# A minibinder against the KilA-N domain of mimivirus L33

The starting design is a 71-residue minibinder with four helices. Its target is the KilA-N domain of the putative KilA-N domain-containing protein L33 from Acanthamoeba polyphaga mimivirus. The binder's first loop and second helix lie along the target's strands, while its third and fourth helices rest mainly against the target's helices. All structures and binding effects here are computed, not measured.

Target sequence: RYTKCQYCDIYIIIDNENGYINITSLCSIISKKIGKEKTFKQWKKNKTSKEQVEEMAKLEKISEKKLFIDICSGPKKMQGKYIHPGLVTLVVHWISPEFAAKVSLWIEEW

Starting design: MTDEELKAAFTVGGDEFEFDPDDMRRDAKRHPYAVTAAFLLGKFLMSLLGASDRQLERAFEAMFRFHRENQ

In silico complex, binder last:
């Protein structure tokens, strides 16, 4: 049910049934690597983030609540909050504005 | 593009982006946005490990080729 990608000690976990990605474990690991606490809860509180969630729900034609799935059963390593992959990229760009700027420059090559 | 070429594009200083290529090819068809997010995260991690802008650009190109070839 899960696809796991790993870079060093960092796991990216995809739920194969819906394509949602475990953001809880990801933010925890990234925070350790950058030496700054950046959590999904912090991202979700931002005014800009609330607007982005609303727009994603419109584009997907689903309610905002369906962009998030809490997995509380099964293997403990796979438990956590899973979110729509479009939101994952927004969270990562919030964590690193430098990386977000680099990605924008690379998009011109498409 | 071979699996070796894809993994080489995401390698920095001997650290590889580890994944099952068959799982990722299946997911590219069923959940292309999730695969894109996974590779973008991989590039972000490469940046944290000190990858140059050129290495990151090659990883981005590899991701694009992977999607094109697995549609």
């Amino acid at each position: 049910r899960y696809t796991k990608c790993q870079y060093c000690d960092i796991y990216i976990i995809i739920d194969n049934e819906n394509g949602y990605i475990n953001i809880t474990s990801l933010c925890s690991i990234i925070s350790k690597k950058i030496g700054k606490e950046k959590t999904f809860k912090q991202w979700k509180k931002n005014k800009t983030s609330k607007e982005q969630v609303e727009e994603m729900a419109k584009l997907e034609k689903i309610s905002e609540k369906k962009l998030f799935i809490d997995i509380c059963s099964g293997p403990k390593k796979m438990q956590g909050k899973y979110i729509h992959p479009g939101l994952v990229t927004l969270v990562v760009h919030w964590i690193s504005p430098e990386f977000a700027a680099k990605v924008s420059l690379w998009i011109e090559e498409w | 593009m071979t699996d070796e070429e894809l993994k080489a594009a995401f390698t920095v200083g001997g650290d590889e982006f580890e994944f099952d290529p068959d799982d990722m090819r299946r997911d590219a068809k069923r959940h292309p946005y999730a695969v894109t997010a996974a590779f973008l995260l991989g590039k972000f991690l490469m940046s944290l490990l000190g990858a140059s802008d050129r290495q990151l650009e090659r990883a981005f190109e590899a991701m694009f080729r992977f999607h094109r070839e697995n549609q």

At the strands, binder Phe17, Leu45, Met46 and Leu49 gather around target Tyr7. In the middle, binder Leu41 and Phe44 meet a hydrophobic surface that includes target Ile12, Val92 and Phe99. The fourth helix covers target Trp106 and Trp110. Each mutant is built on the current lead, the best design so far, and compared with it.

## The central surface and its edges

The first mutant combines Glu16Pro, Met24Ile, Leu41Val and Phe64Leu, and is predicted, with some doubt, to bind more weakly. Binder Val41 keeps leucine's contacts with target Ile12 and Leu26 but falls short of Val88 and Val92. Binder Ile24 only grazes target Cys5, against which the methionine rests, while positions 16 and 64 keep their partners. Looser packing may be the cost, though no single substitution can be blamed. The starting design remains the lead.

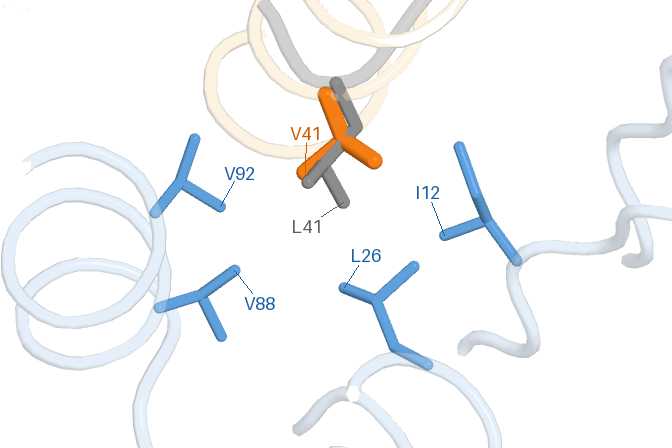
Leu41Val beside target Ile12, Leu26, Val88 and Val92, with the old side chain gray, the new one orange and target residues blue. Dashes in these pictures mark polar contacts in a single prediction; the text goes by what most predictions agree on, which may be fewer bonds.

With Asp15Lys, Tyr33Ser, Leu49Asp and Glu57Arg, the design is predicted to bind far more tightly. Binder Glu57 sits near another negative charge, target Glu109, whereas arginine forms a salt bridge with it and lies against target Trp106. Binder Asp49 adds a hydrogen bond to target Tyr7, although positions 10 and 15 lose their backbone bonds to that residue. Binder Ser33 still touches target Pro85. Relief of the repulsion and the new hydrogen bond are plausible contributors, and all four substitutions are carried forward.

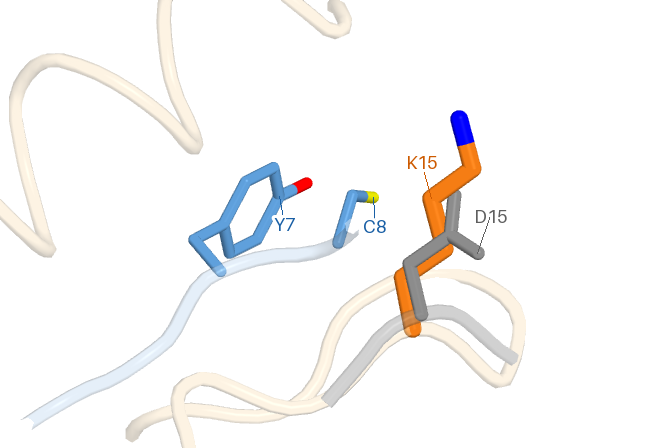
Asp15Lys beside target Tyr7 and Cys8.

Next come Asp27Leu, Leu41Val and Glu61Arg, which together are predicted to tighten binding. Binder position 27 trades a hydrogen bond to target Thr3 for broader contact with Thr3, Ile14 and Asn16, suggesting that this partly hydrophobic patch suits leucine. Binder Val41 again misses target Val88 and Val92, and binder Arg61 only skims target Glu109 and Trp110. All three join the current lead. Leu41Val has now appeared in both a probable loss and a gain, so being kept does not show that it helps.

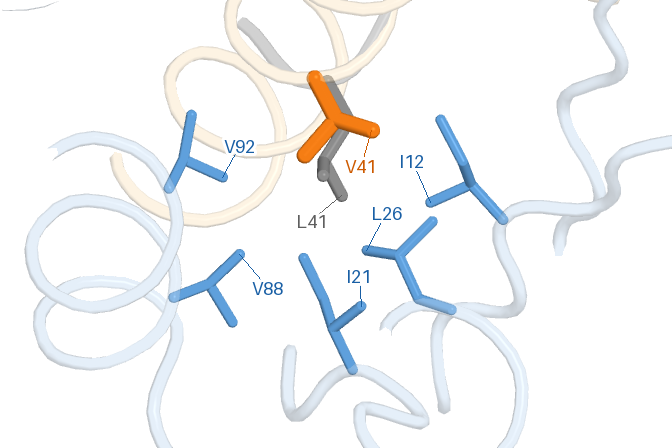
Leu41Val among target Ile12, Ile21, Leu26, Val88 and Val92.

## Around target Tyr7 and the strands

The mutant carrying His31Arg and Asp49Val is predicted to bind more weakly. Binder His31 hydrogen-bonds to the backbone of target Asn16 and Glu17, while arginine reaches instead to target Asn18, Glu60 and His84. Binder Val49 stays against target Tyr7 but cannot reproduce aspartate's hydrogen bond to it or its salt bridge with target Lys33. The lost polar contacts may outweigh the new ones, including added backbone bonds to target Tyr7. Neither substitution is kept.

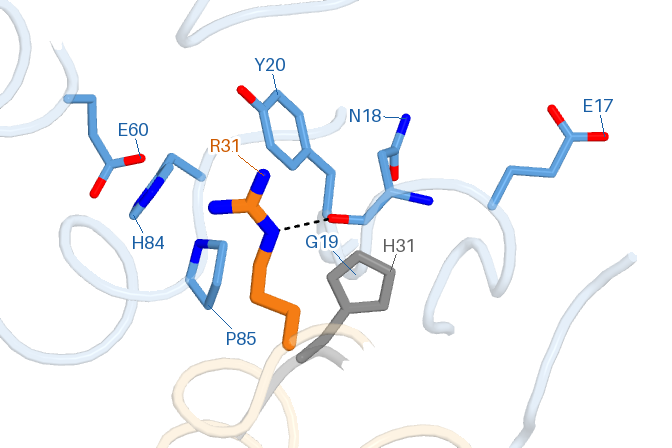
His31Arg with target Glu17, Asn18, Glu60, His84 and Pro85.

Phe17Leu, Asp23Glu, Phe64Leu and Arg65Glu leave predicted binding about the same. Binder Leu17 retains target Cys5 and Tyr7 but loses Gln6 and Ile12, and binder Glu23 has less contact with target Thr3. Binder Leu64 still meets target Trp110, and position 65 has no lasting partner. These losses seem either cheap or offset by shifts elsewhere, and the current lead stands.

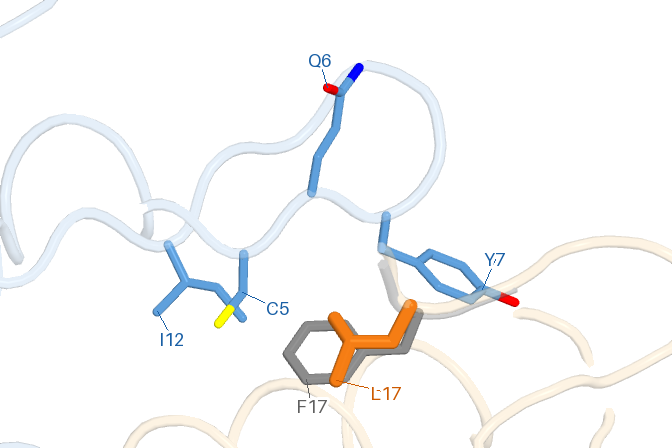
Phe17Leu against target Cys5, Gln6, Tyr7 and Ile12.

## Along the binder's third helix

Pairing Glu16Pro with Lys43Met gives a mutant predicted to bind slightly more tightly. Binder Lys43 hardly reaches target Phe99, but methionine settles against both Phe99 and Trp106. A flexible, uncharged chain is a reasonable partner for these aromatic rings. Binder position 16 stays at the fringe, where proline could stiffen the loop, although the contacts do not show this. Both substitutions are kept.

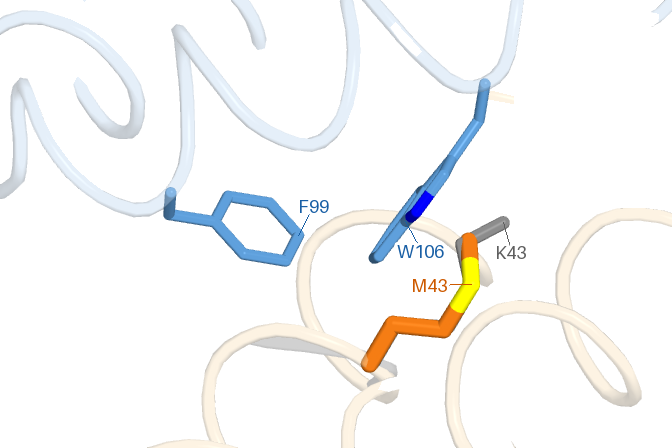
Lys43Met beside target Phe99 and Trp106.

A mutant with His31Thr, Ser33Tyr, Leu40Ile and Arg57Ala is predicted to bind about as tightly as the current lead. Binder Thr31 loses the backbone hydrogen bonds to the target's Asn16 to Asn18 loop, and binder Ala57 loses the salt bridge with target Glu109. In possible compensation, binder Tyr33 adds target His84, binder Ile40 engages target Phe99, and binder Arg30 pairs with target Glu17. Alanine also avoids the original repulsion at position 57, which may matter more than the bridge. The lead is unchanged.

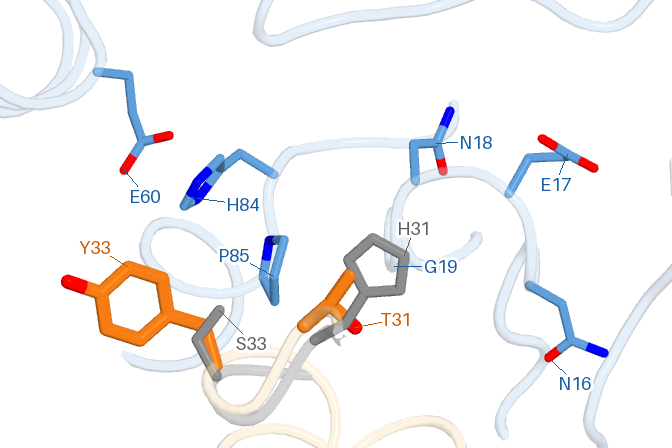
His31Thr and Ser33Tyr near target Asn16 to Gly19, His84 and Pro85.

Phe17Ile, Met43Val and Asp49Tyr are together predicted to weaken binding. Binder Ile17 loses target Gln6 and Ile12, while binder Val43 keeps both aromatic partners. Binder Tyr49 leaves target Tyr7, bonding instead to target Asp9 and leaning on Ile10 and Lys33. Since an earlier mutant tolerates similar losses at position 17, suspicion falls more on position 49. The mutant is set aside.

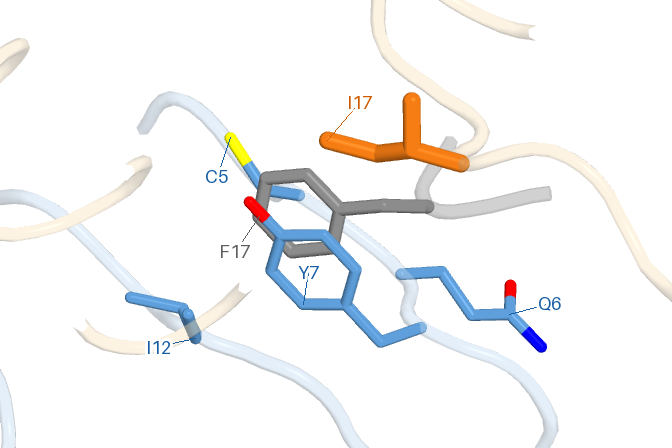
Phe17Ile against target Cys5, Gln6, Tyr7 and Ile12.

Predicted binding holds steady with Pro16Ala, Ser33Glu and Ala38Val. Binder Val38 meets target Cys5 and Ile14 more fully than alanine does, but binder Met24 loses its own contact with that cysteine, so packing may simply be redistributed. Binder Glu33 stays on target Pro85, and position 16 remains peripheral. None is adopted.

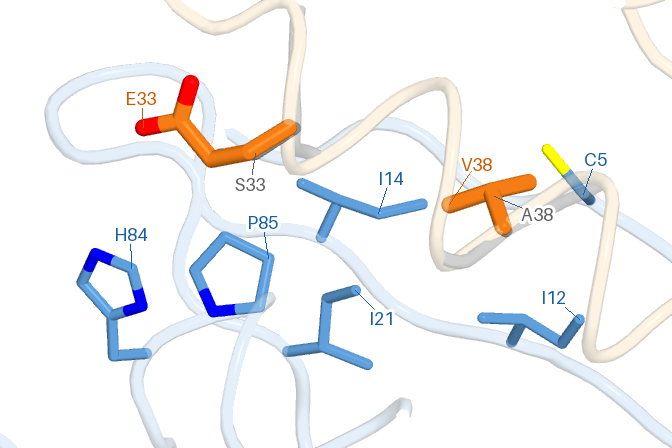
Ala38Val and Ser33Glu with target Cys5, Ile12, Ile14, Ile21, His84 and Pro85.

## The rim and the hydrophobic middle

Gly13Lys, Asp23Glu and Glu69Arg make no appreciable difference to predicted binding. Binder positions 13 and 69 have no consistent target partner before or after, and binder Glu23 only brushes target Thr3 and Lys4, where aspartate rests on Thr3. Changes this peripheral would be expected to matter little, and the current lead stays.

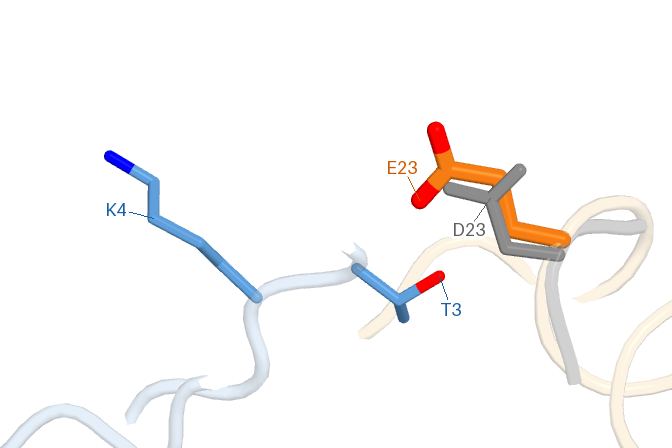
Asp23Glu beside target Thr3 and Lys4.

The Leu40Phe and Leu45Ile mutant is predicted to bind much as the lead does. Binder Phe40 spreads across target Thr89, Val92, Phe99 and Val103, a surface that leucine scarcely reaches. Binder Ile45 keeps target Tyr7 and Ile10 but loses Ile30. Gain and loss may cancel, or both may be small, and neither substitution is retained.

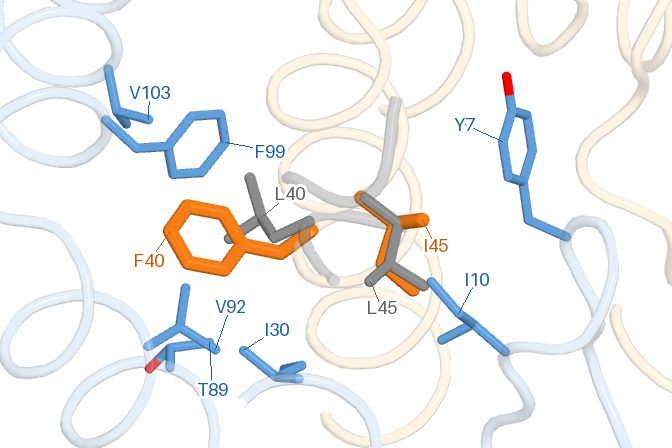
Leu40Phe and Leu45Ile among target Tyr7, Ile10, Ile30, Thr89, Val92, Phe99 and Val103.

With Glu18Asp, His31Gln and Arg68Leu, predicted binding is essentially unchanged. Binder position 18 bonds to target Gln6 backbone to backbone, which either side chain allows. Binder Gln31 keeps the hydrogen bond to the backbone of target Glu17, though not those to Asn16 and Asn18, and position 68 remains off the interface. The current lead is kept.

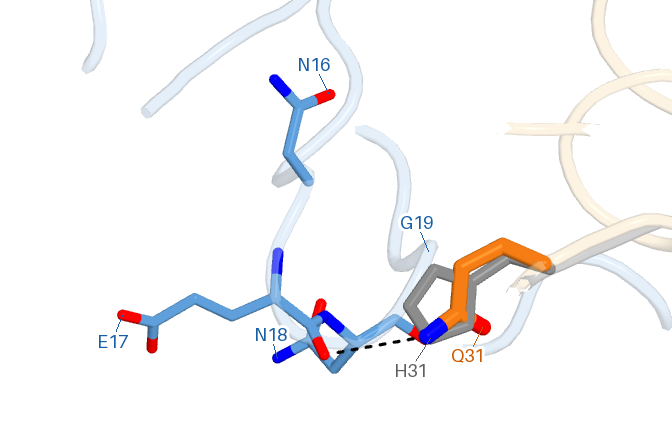
His31Gln beside target Asn16, Glu17, Asn18 and Gly19.

## The target's C-terminal helix

Ser33Leu, Asp53Tyr and Arg57His yield a mutant predicted to bind on a par with the lead. The salt bridges to target Lys102 and Glu109 disappear. In their place, binder Tyr53 lies against target Lys102 and hydrogen-bonds to Trp106, while binder His57 hydrogen-bonds to target Glu109. Binder Leu33 adds contact with target Gly86. Packing and hydrogen bonds can apparently stand in for charge pairs here, but the lead does not change.

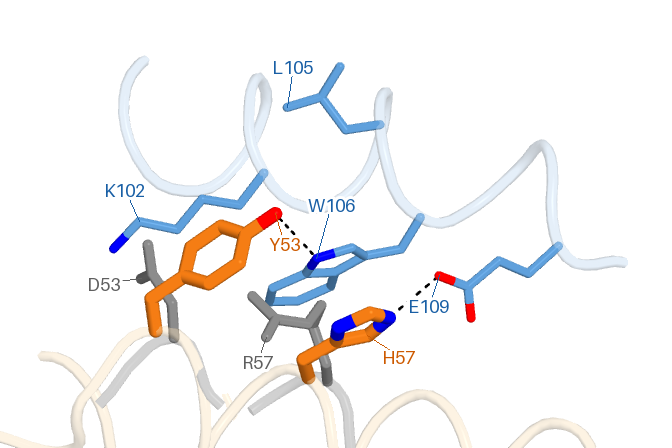
Arg57His and Asp53Tyr with target Lys102, Leu105, Trp106 and Glu109.

The combination of Leu40Ile, Ser47Met and Phe64Met is predicted to bind slightly more tightly. Binder Ile40 and Met47 both turn glancing contact with target Phe99 into closer packing, and the methionine also reaches target Lys102. Binder Met64 stays on target Trp110. Better burial of the phenylalanine ring is a likely explanation, and all three enter the current lead.

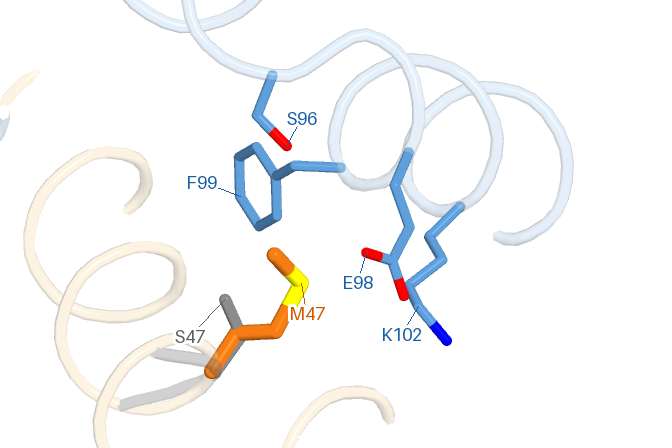
Ser47Met near target Ser96, Glu98, Phe99 and Lys102.

Given Phe17Leu, Asp49Val, Leu56Ile and Phe60Val, the design is predicted to bind more weakly. Binder Leu17 retains only target Tyr7, and binder Val49 loses the hydrogen bond to it. Binder Ile56 still meets target Trp106, but position 60 shifts from target Trp106 and Ile107 to Trp110. Smaller side chains and the missing bond could all contribute, and none of these substitutions is kept.

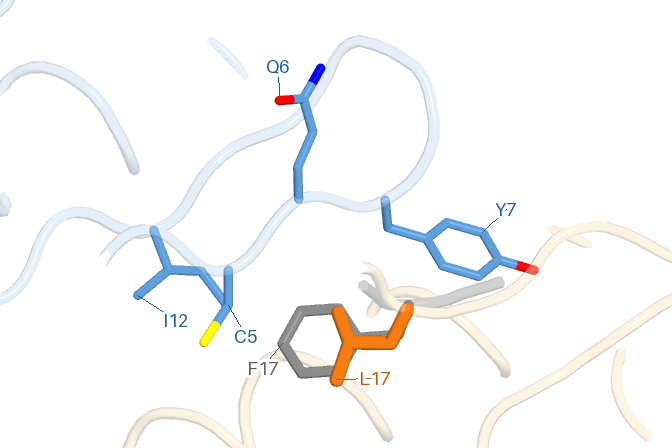
Phe17Leu with target Cys5, Gln6, Tyr7 and Ile12.

## The whole interface

The best design is the lead formed by adding Leu40Ile, Ser47Met and Phe64Met, and it is predicted to bind far more tightly than the start. It also carries Asp15Lys, Glu16Pro, Asp27Leu, Tyr33Ser, Leu41Val, Lys43Met, Leu49Asp, Glu57Arg and Glu61Arg.

Final design: MTDEELKAAFTVGGKPFEFDPDDMRRLAKRHPSAVTAAFIVGMFLMMLDGASDRQLRRAFRAMMRFHRENQ

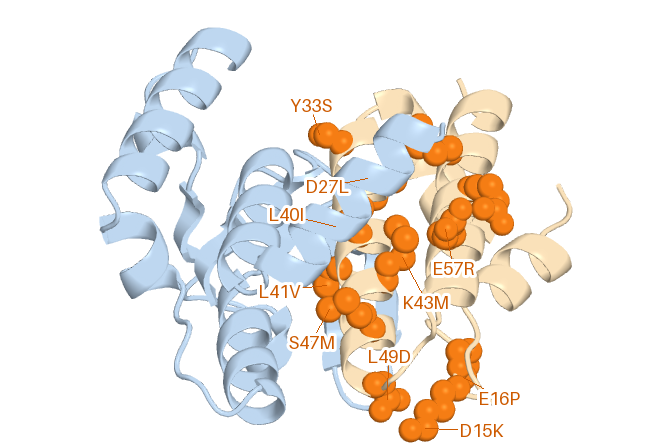
The final complex, with the target pale blue, the binder pale orange and side chains that differ from the start as orange spheres.

The predictions favor a hydrophobic third helix, with binder Ile40, Met43 and Met47 joining Phe44 around target Phe99. Binder Phe44 is never varied, so its importance is inferred from contacts alone. They also favor a design with leucine at binder position 27 against the strands, and with nonpolar side chains at 56, 60 and 64 over target Trp106 and Trp110.

Among polar positions, the predictions favor binder Asp49 bonded to target Tyr7. Every mutant that replaces it is predicted to bind more weakly, although none changes it alone. Binder position 57 accepts arginine, histidine or alanine, while position 31 accepts histidine, glutamine or threonine beside the target's loop. Position 33 tolerates varied chemistry, and changes off the interface show no benefit.

The predictions argue against a negative charge facing target Glu109, against giving up binder Asp49 and, more tentatively, against arginine at binder position 31 or shrinking binder Phe17 and Phe60 together. Because the substitutions always come in groups, each of these preferences remains an inference.